Tuning an antibody Fv against a DUF433 protein

The target is a DUF433 domain-containing protein.

Target sequence: MIELTVKVLEFNCLCMVDVVVDEDVRHGKPIIEGTRVTVEEVLGMLEAGMEFDEIKSEYGVEKEGVQAAVRYASSFMKGEKTGSLA

Starting Fv, numbered sequentially along each chain: VH: EVQLVESGGGLVQPGRSLRLSCTASGFHFRFSDMSWVRQAPGKGLEWVAEIERGDDDAHTEYAESVKGRFTISRDDSKSIVYLQMNSLRTEDTALYYCTRDKYAYVPEEGLFDISLDVWGKGTTVTVSS VL: DIQMTQSPSSVSASVGDRVTITCRASQSIYSLLNWYQQKPGKAPKLLIYAASNLQSGVPSRFSGSGSGTDFTLTISSLQPEDFASYFCQQGLILPLTFGGGTKVEME

Here is the predicted structure of the unmutated complex.
């Protein structure tokens, strides 16, 4: 049971696309890992009505990256400190 | 269909100013980085300036040959990129292209390749006394 | 600034020929090299990005290879529409810099 639980947690962590900060990319704004697209821009693309296929083909953000952007933004709405990932 | 259309070129005397405009259509302009590239008659290509996407404080970069004289700017509500060219010199004579920048991630290197994947037809600037 | 040296400056070829154009960077640019085609009176058109990736809509007879400082564009079987000038461009760092061009013209 404990071994299975740890394995499930590791697998879930490995499946997540991260939001990262790299001082050399987009001047340190939160970006989707492996892209130059910021979290704010992903939200703007969704607000503009872009479909996942267009976001992927034009900007290189996979569906998992879009989901990561939404999760990142949601953590601020909870008023929660994200454990200062910062 | 993706399209860039430049305007504002002309014949001017050295020391004068011109403003070029580039109207974009067929893509989400607000999420694109844009550049100006020029080609002097019978010569190769020279990158001039880039403006990143972003609102009022979009980051800009300039070729050393134009720094301090040229200003790139954008108006996302109109989907227009501008190039304000001050203190023009004869060596600024060229066909000026508006371009869309493409940043492609290269996982093997951990770097982004910068290419220019959309080009307008260009607008001619001639600086002559 | 990274200087890009392109050779040859021109080549005369016939339809069906294999054409090879080379480009050398003054320092390593890893695989961050782009190729453009420009026909007279027209804007450049991106062919290949990041050394070997074919841009959408570009025929498969175009290919690119190389890394570090030495790069090659190959047209496997020249077609009538391929008579044009070709430019390389380093995509590592601003200012972006271009090679001097190679004119491919009909024999």

All structures and effects here come from computational predictions of the binding interface, not from measurements.

The first mutant, H:S32R/R53P/P107R/D113N, ranks higher than the start and becomes the baseline. (H: and L: mark the antibody's heavy and light chains; unprefixed residues are the target's.) In CDR-H2, H:Arg53 forms a salt bridge with Glu41 and a hydrogen bond to the Arg36 backbone, but it also puts positive charge beside Arg26 and Arg36. Proline gives up those bonds and removes the charge while still touching Glu41. In CDR-H1, H:Arg32 reaches Tyr59, whereas serine has no lasting contact. Both CDR-H3 positions stay off the target. Less repulsion and added packing are plausible causes, though their shares can't be separated.

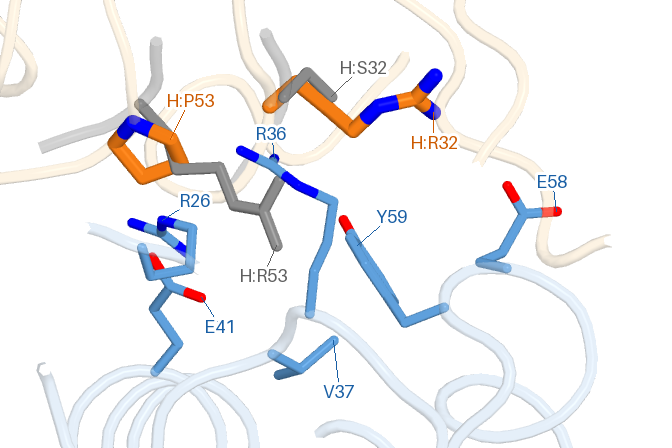
H:R53P and H:S32R, with old side chains in gray, new ones in orange, and target residues including Arg26, Arg36, Glu41 and Tyr59 in blue. The close-ups each come from a single predicted structure, whose polar contacts are dashed; a bond that most other predictions lack is treated as absent in the text.

H:Y103Q ranks lower than the baseline. This CDR-H3 tyrosine lies against Arg36. Glutamine keeps the contact and adds a hydrogen bond, which suggests that the arginine is better served by a broad aromatic surface than by one more polar partner.

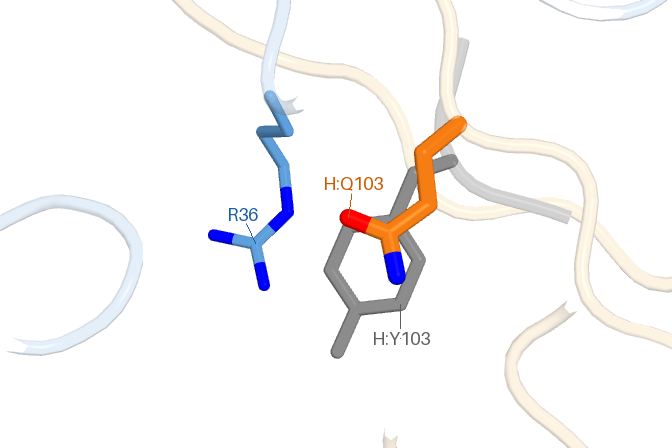
H:Y103Q beside target Arg36.

H:F31R/D33W/Y103W/F112W is computed to be strongly unfavorable, and the model cannot place it reliably on the target. In the baseline, H:Phe31 of CDR-H1 sits in a largely nonpolar patch formed by Glu41, Gly44, Met45, Met50 and Tyr59, while H:Asp33 pairs with the charge of Arg36. The mutations put a charge into that patch, remove the acid and enlarge both rings next to Arg36. Any of these could contribute.

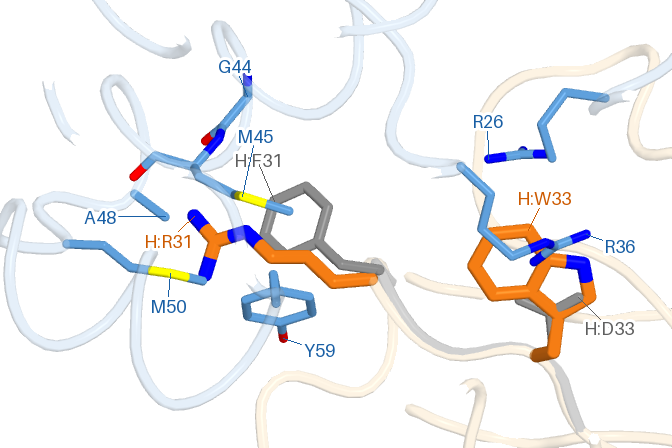
H:F31R and H:D33W overlaid on the baseline pose, with target residues including Arg36, Met45, Met50 and Tyr59.

H:D33T/E52Y/Y103Q/F112H ranks far lower, with no trustworthy pose. H:Glu52 in CDR-H2 forms salt bridges with Arg26 and Arg36 and a hydrogen bond with His27. Removing it along with H:Asp33 probably leaves this basic patch short of countercharge, just as the two CDR-H3 residues against Arg36 become smaller and more polar.

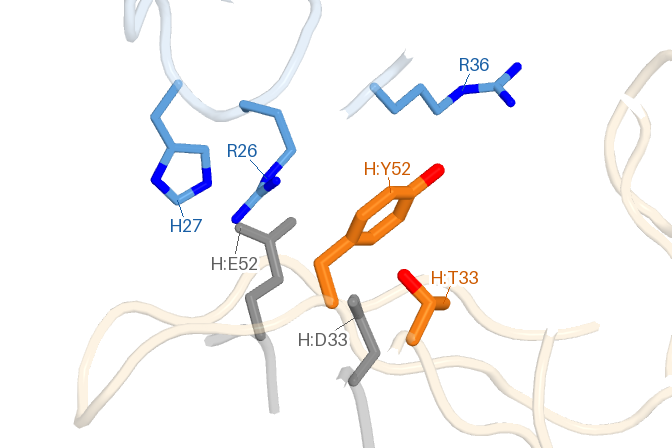
H:E52Y and H:D33T with target Arg26, His27 and Arg36.

The single mutation H:F112Y is computed to be unfavorable. Either ring at this CDR-H3 position rests against Thr35 and Arg36, so the contacts don't explain the difference. Possibly the added hydroxyl gives up water without finding a partner on the target.

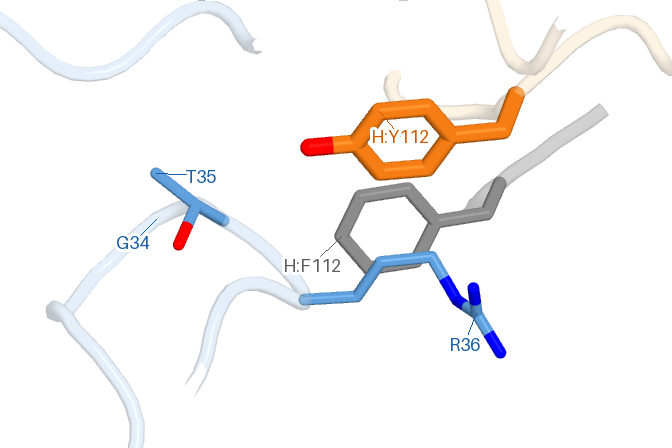
H:F112Y next to target Gly34, Thr35 and Arg36.

With H:H28Y/F31T/Y103D, the design ranks far lower and its placement becomes uncertain. In the baseline, H:His28 of CDR-H1 touches Met50 and hydrogen-bonds to Glu54. Tyrosine changes that geometry, while threonine and aspartate are much smaller than the rings they replace. Lost packing at both the methionine patch and Arg36 is a reasonable guess.

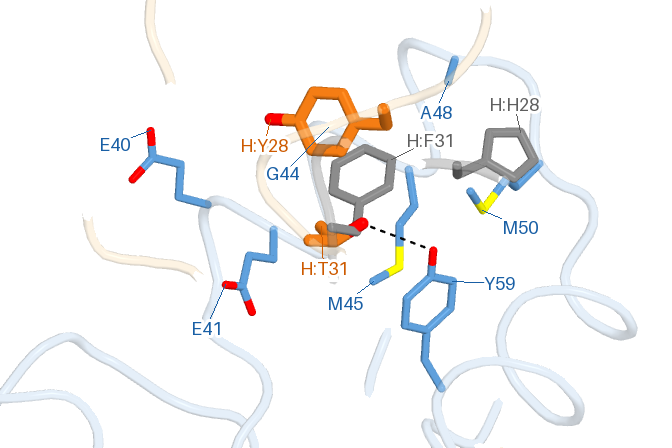
H:F31T and H:H28Y with target residues including Gly44, Met45, Met50 and Tyr59.

H:P53Q ranks far lower. Glutamine still touches Glu41 and even hydrogen-bonds to it, but farther along CDR-H2, H:His59 loses its hydrogen bond to His27. Because proline restricts the backbone, it may hold the loop in a shape that suits its neighbors. A bond gained locally can come with a loss elsewhere.

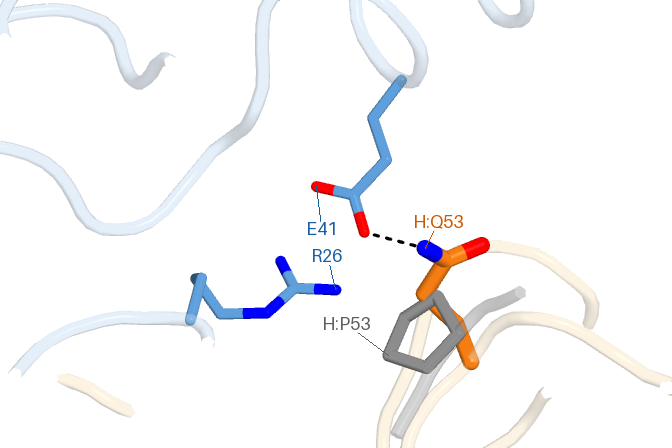
H:P53Q with target Arg26 and Glu41.

H:D57P/I114H together with L:I93D is computed to be favorable, and all three mutations join the baseline. None of these positions, in CDR-H2, CDR-H3 and CDR-L3 respectively, holds a contact with the target before or after. Elsewhere, H:Asp55 gains a salt bridge with Lys29, H:Arg32 hydrogen-bonds to the Glu58 backbone, and the H:Pro53 backbone bonds to Arg26. Meanwhile H:Pro53 loses its packing against Glu41, as does H:Glu52 against Arg26. The benefit looks indirect, perhaps a shift in loop shape, and can't be assigned to one mutation.

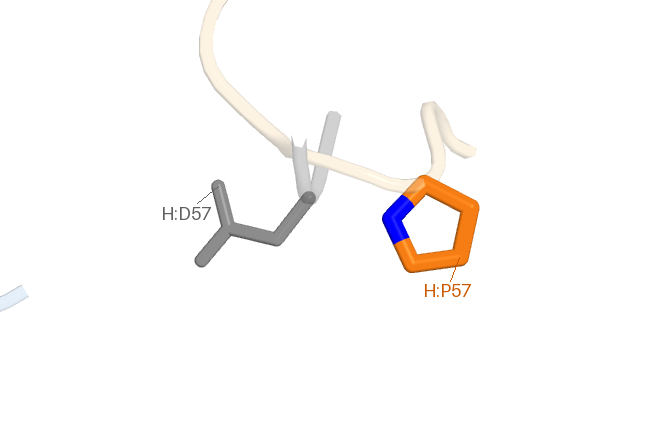
H:D57P, with no target residue near enough to show.

H:R30Y/F31R/Y103K ranks far below this new baseline and yields no dependable complex. It replaces H:Arg30, which touches Gly44, along with the rings on the methionine patch and Arg36. Arginine is probably a poor match for the nonpolar patch, and lysine would bring positive charge up to Arg36.

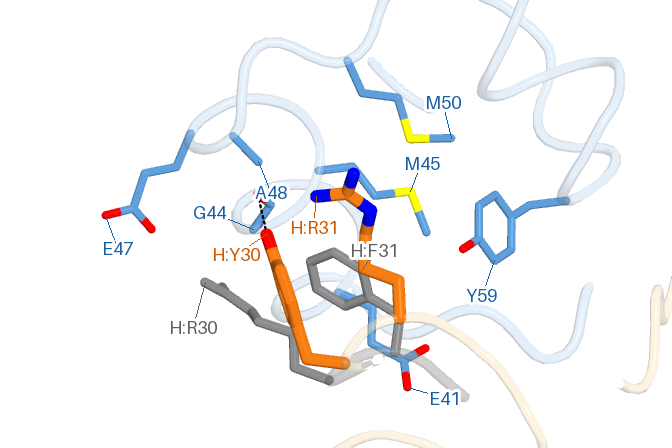
H:F31R and H:R30Y with target residues including Gly44, Met45, Glu47 and Met50.

For H:R30K/F31P/H59G/F112T, the computed effect is strongly unfavorable, and the pose is unresolved. Lysine preserves the charge of H:Arg30, but the other mutations strip rings from separate sites: H:Phe31 at the methionines, H:His59 at His27, and H:Phe112 at Val25, Thr35 and Arg36. The smaller replacements presumably can't cover those surfaces.

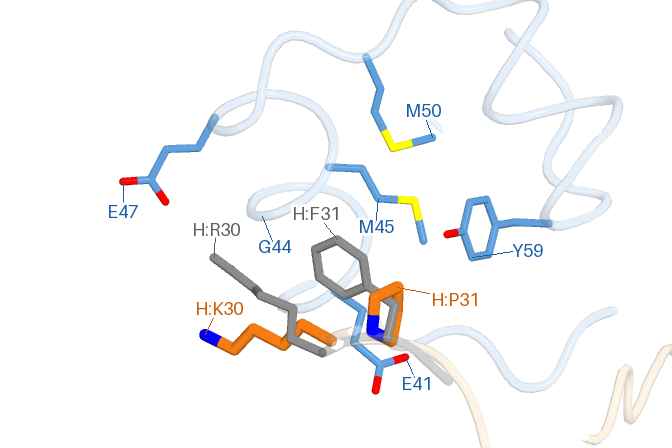
H:F31P and H:R30K with target residues including Gly44, Met45, Glu47 and Tyr59.

Next, H:F31Y/D33W/H59K/R100N ranks far lower, again without a reliable pose. H:Asp33 and H:Arg100 only graze Arg36 and Glu58, respectively, in this baseline. The cost could come from a hydroxyl in the nonpolar patch, a bulky tryptophan beside Arg36, or the loss of histidine against His27. This mutant doesn't tell us whether tyrosine alone could replace H:Phe31.

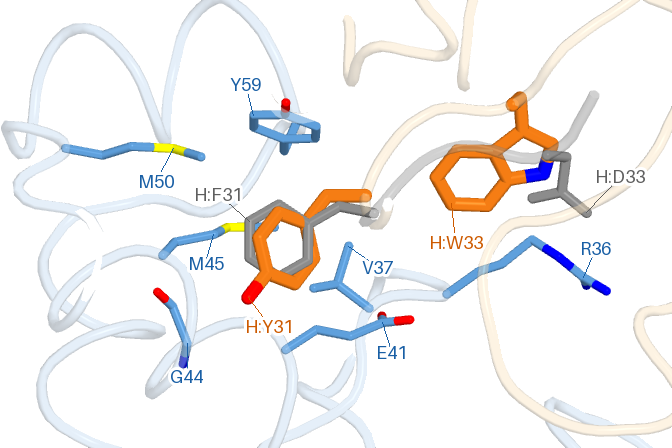
H:F31Y and H:D33W with target residues including Arg36, Glu41, Met45 and Tyr59.

H:D33M/E52N/Y103R/F112L is computed to be highly unfavorable, and no clear docking emerges. All four original residues face the target loop carrying His27 and Arg36. Removing two acids and adding an arginine makes the binder more positive opposite an already basic surface, and leucine lacks the flat face of H:Phe112. Both charge and shape likely suffer.

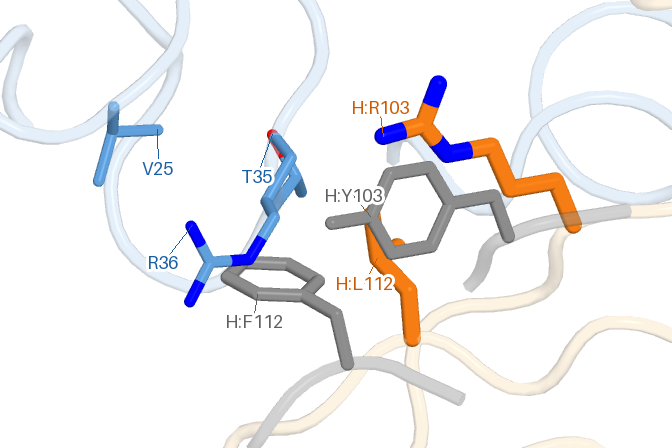
H:F112L and H:Y103R with target Val25, Thr35 and Arg36.

The mutant H:H28W/H59K/Y105Q/F112S ranks far lower. Tryptophan keeps the Met50 contact and adds packing with Ala48, a hydrogen bond to Glu54 and a bond from its backbone to Tyr59. In CDR-H3, H:Gln105 stays on Gly34 and bonds to the Thr35 backbone. However, H:Ser112 no longer reaches Val25 or Thr35, and His27 loses its hydrogen bonds with both H:Glu52 and the replaced H:His59. These losses apparently outweigh the new contacts, although no mutation is tested alone.

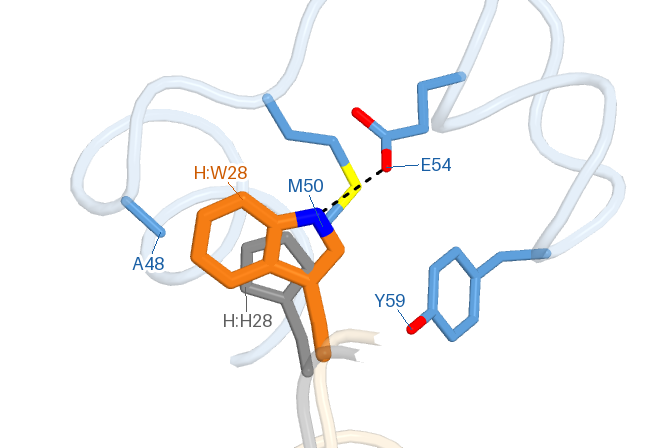
H:H28W with target Ala48, Met50, Glu54 and Tyr59.

H:D33E/P53S/Y103D/F112M is computed to be strongly unfavorable. H:Glu33 and H:Asp103 each gain a salt bridge with Arg36, and H:Ser53 keeps the backbone bond to Arg26 while adding a hydrogen bond to Glu41. In exchange, the proline and two aromatic rings are gone, and H:Met112 touches Arg36 but misses Val25 and Thr35. Extra charge pairing seems unable to make up for ring packing and loop stiffness.

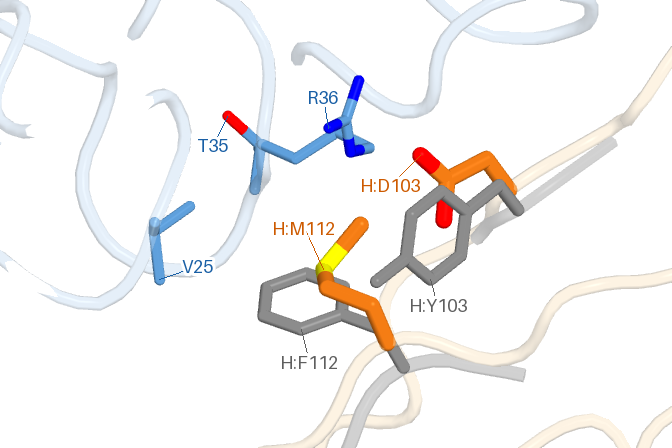
H:F112M and H:Y103D with target Val25, Thr35 and Arg36.

H:G54P ranks higher and is carried into the baseline. The CDR-H2 glycine only brushes Lys29, the proline makes no lasting contact, and neighboring H:Pro53 loses its backbone hydrogen bond to Arg26. The contacts therefore don't account for the gain. Swapping the most flexible residue for the most constrained one may help the loop hold its bound shape.

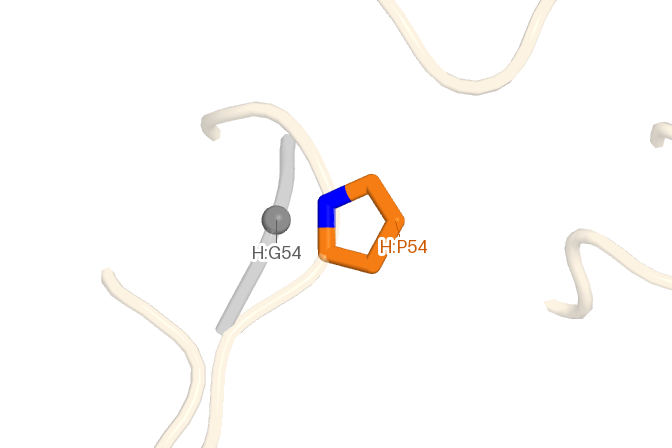
H:G54P, with no target residue close enough to draw.

Against that baseline, H:R30A/D33E/H59Y/R100N ranks far lower. Alanine gives up the salt bridge from H:Arg30 to Glu47 and its hydrogen bond to the Gly44 backbone. H:Tyr59 touches His27 without hydrogen-bonding to it, and H:Asn100 loses the arginine's marginal contact with Glu58. H:Glu33 again gains a salt bridge with Arg36, which appears too little to compensate.

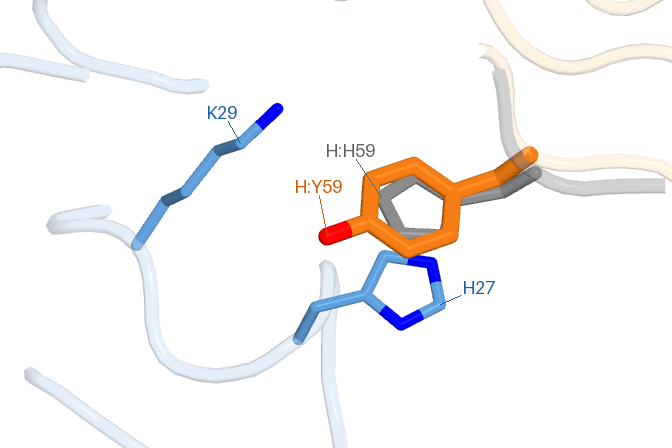
H:H59Y beside target His27 and Lys29.

H:F31V/D33R/E52R/F112Y is computed to be very unfavorable, with no credible pose. Two acids facing the basic loop become arginines, so the attraction of H:Glu52 to Arg26 and Arg36 would be expected to turn into repulsion. Valine also offers less surface to the methionine patch, and H:F112Y is already unfavorable alone in an earlier baseline.

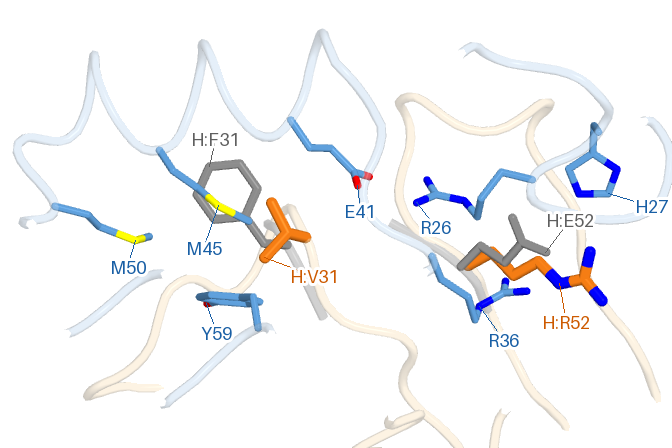
H:F31V and H:E52R overlaid on the baseline pose, with target residues including Arg26, His27, Arg36, Met45 and Met50.

H:H28V/F31L/R32G/P53K ranks far lower and can't be positioned with confidence. Glycine removes the H:Arg32 side chain, which now pairs with Glu58 and lies against Tyr59. Valine and leucine replace the rings that meet Met50, while lysine returns positive charge to the vicinity of Arg26. Poorer CDR-H1 packing and renewed repulsion are both plausible.

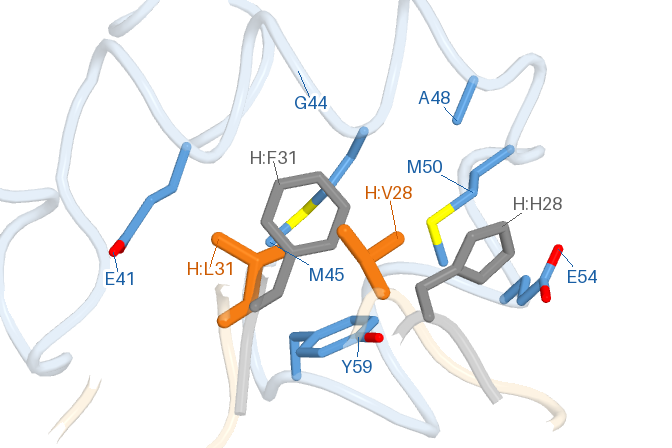
H:F31L and H:H28V with target residues including Met45, Met50, Glu54 and Tyr59.

The best design overall carries H:S32R/R53P/G54P/D57P/P107R/D113N/I114H and L:I93D. It ranks far higher than the start, and its interface is predicted with confidence.

Final sequence: VH: EVQLVESGGGLVQPGRSLRLSCTASGFHFRFRDMSWVRQAPGKGLEWVAEIEPPDDPAHTEYAESVKGRFTISRDDSKSIVYLQMNSLRTEDTALYYCTRDKYAYVREEGLFNHSLDVWGKGTTVTVSS VL: DIQMTQSPSSVSASVGDRVTITCRASQSIYSLLNWYQQKPGKAPKLLIYAASNLQSGVPSRFSGSGSGTDFTLTISSLQPEDFASYFCQQGLDLPLTFGGGTKVEME

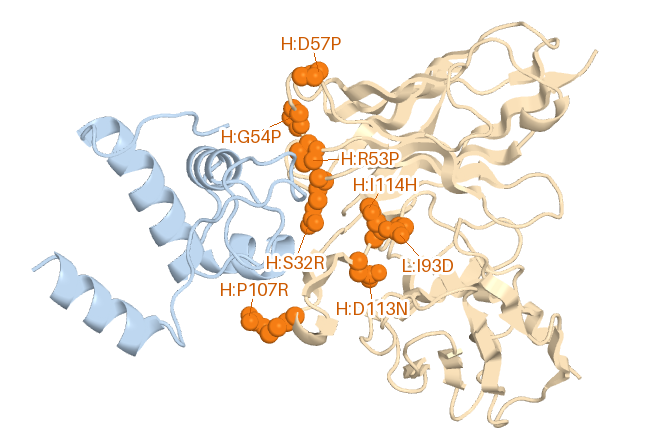
The whole final complex, with the target in pale blue, the binder in pale orange and side chains that differ from the start as orange spheres.

The predictions favor a heavy chain that covers two neighboring surfaces of this target. On the mostly helical one, they favor a nonpolar ring, H:Phe31, against Gly44, Met45, Met50 and Tyr59. H:His28 sits alongside, and H:Arg30 and H:Arg32 meet the surrounding acids Glu47 and Glu58. Every mutant that replaces H:Phe31 loses a reliable pose, though always with other mutations present.

On the basic loop, they favor acids at H:Glu52 for Arg26 and Arg36 and at H:Asp55 for Lys29, with H:Glu52 and H:His59 hydrogen-bonding to His27. H:Tyr103, H:Tyr105 and H:Phe112 supply aromatic packing from Gly34 to Arg36, and single mutations directly support H:Tyr103 and H:Phe112. Single mutations also support H:Pro53 and H:Pro54, probably because they stiffen CDR-H2.

The changes to avoid, as modelled, are positive charge facing Arg26 and Arg36, loss of the hydrogen bonds to His27, and trading a well-placed ring or proline for an extra polar bond.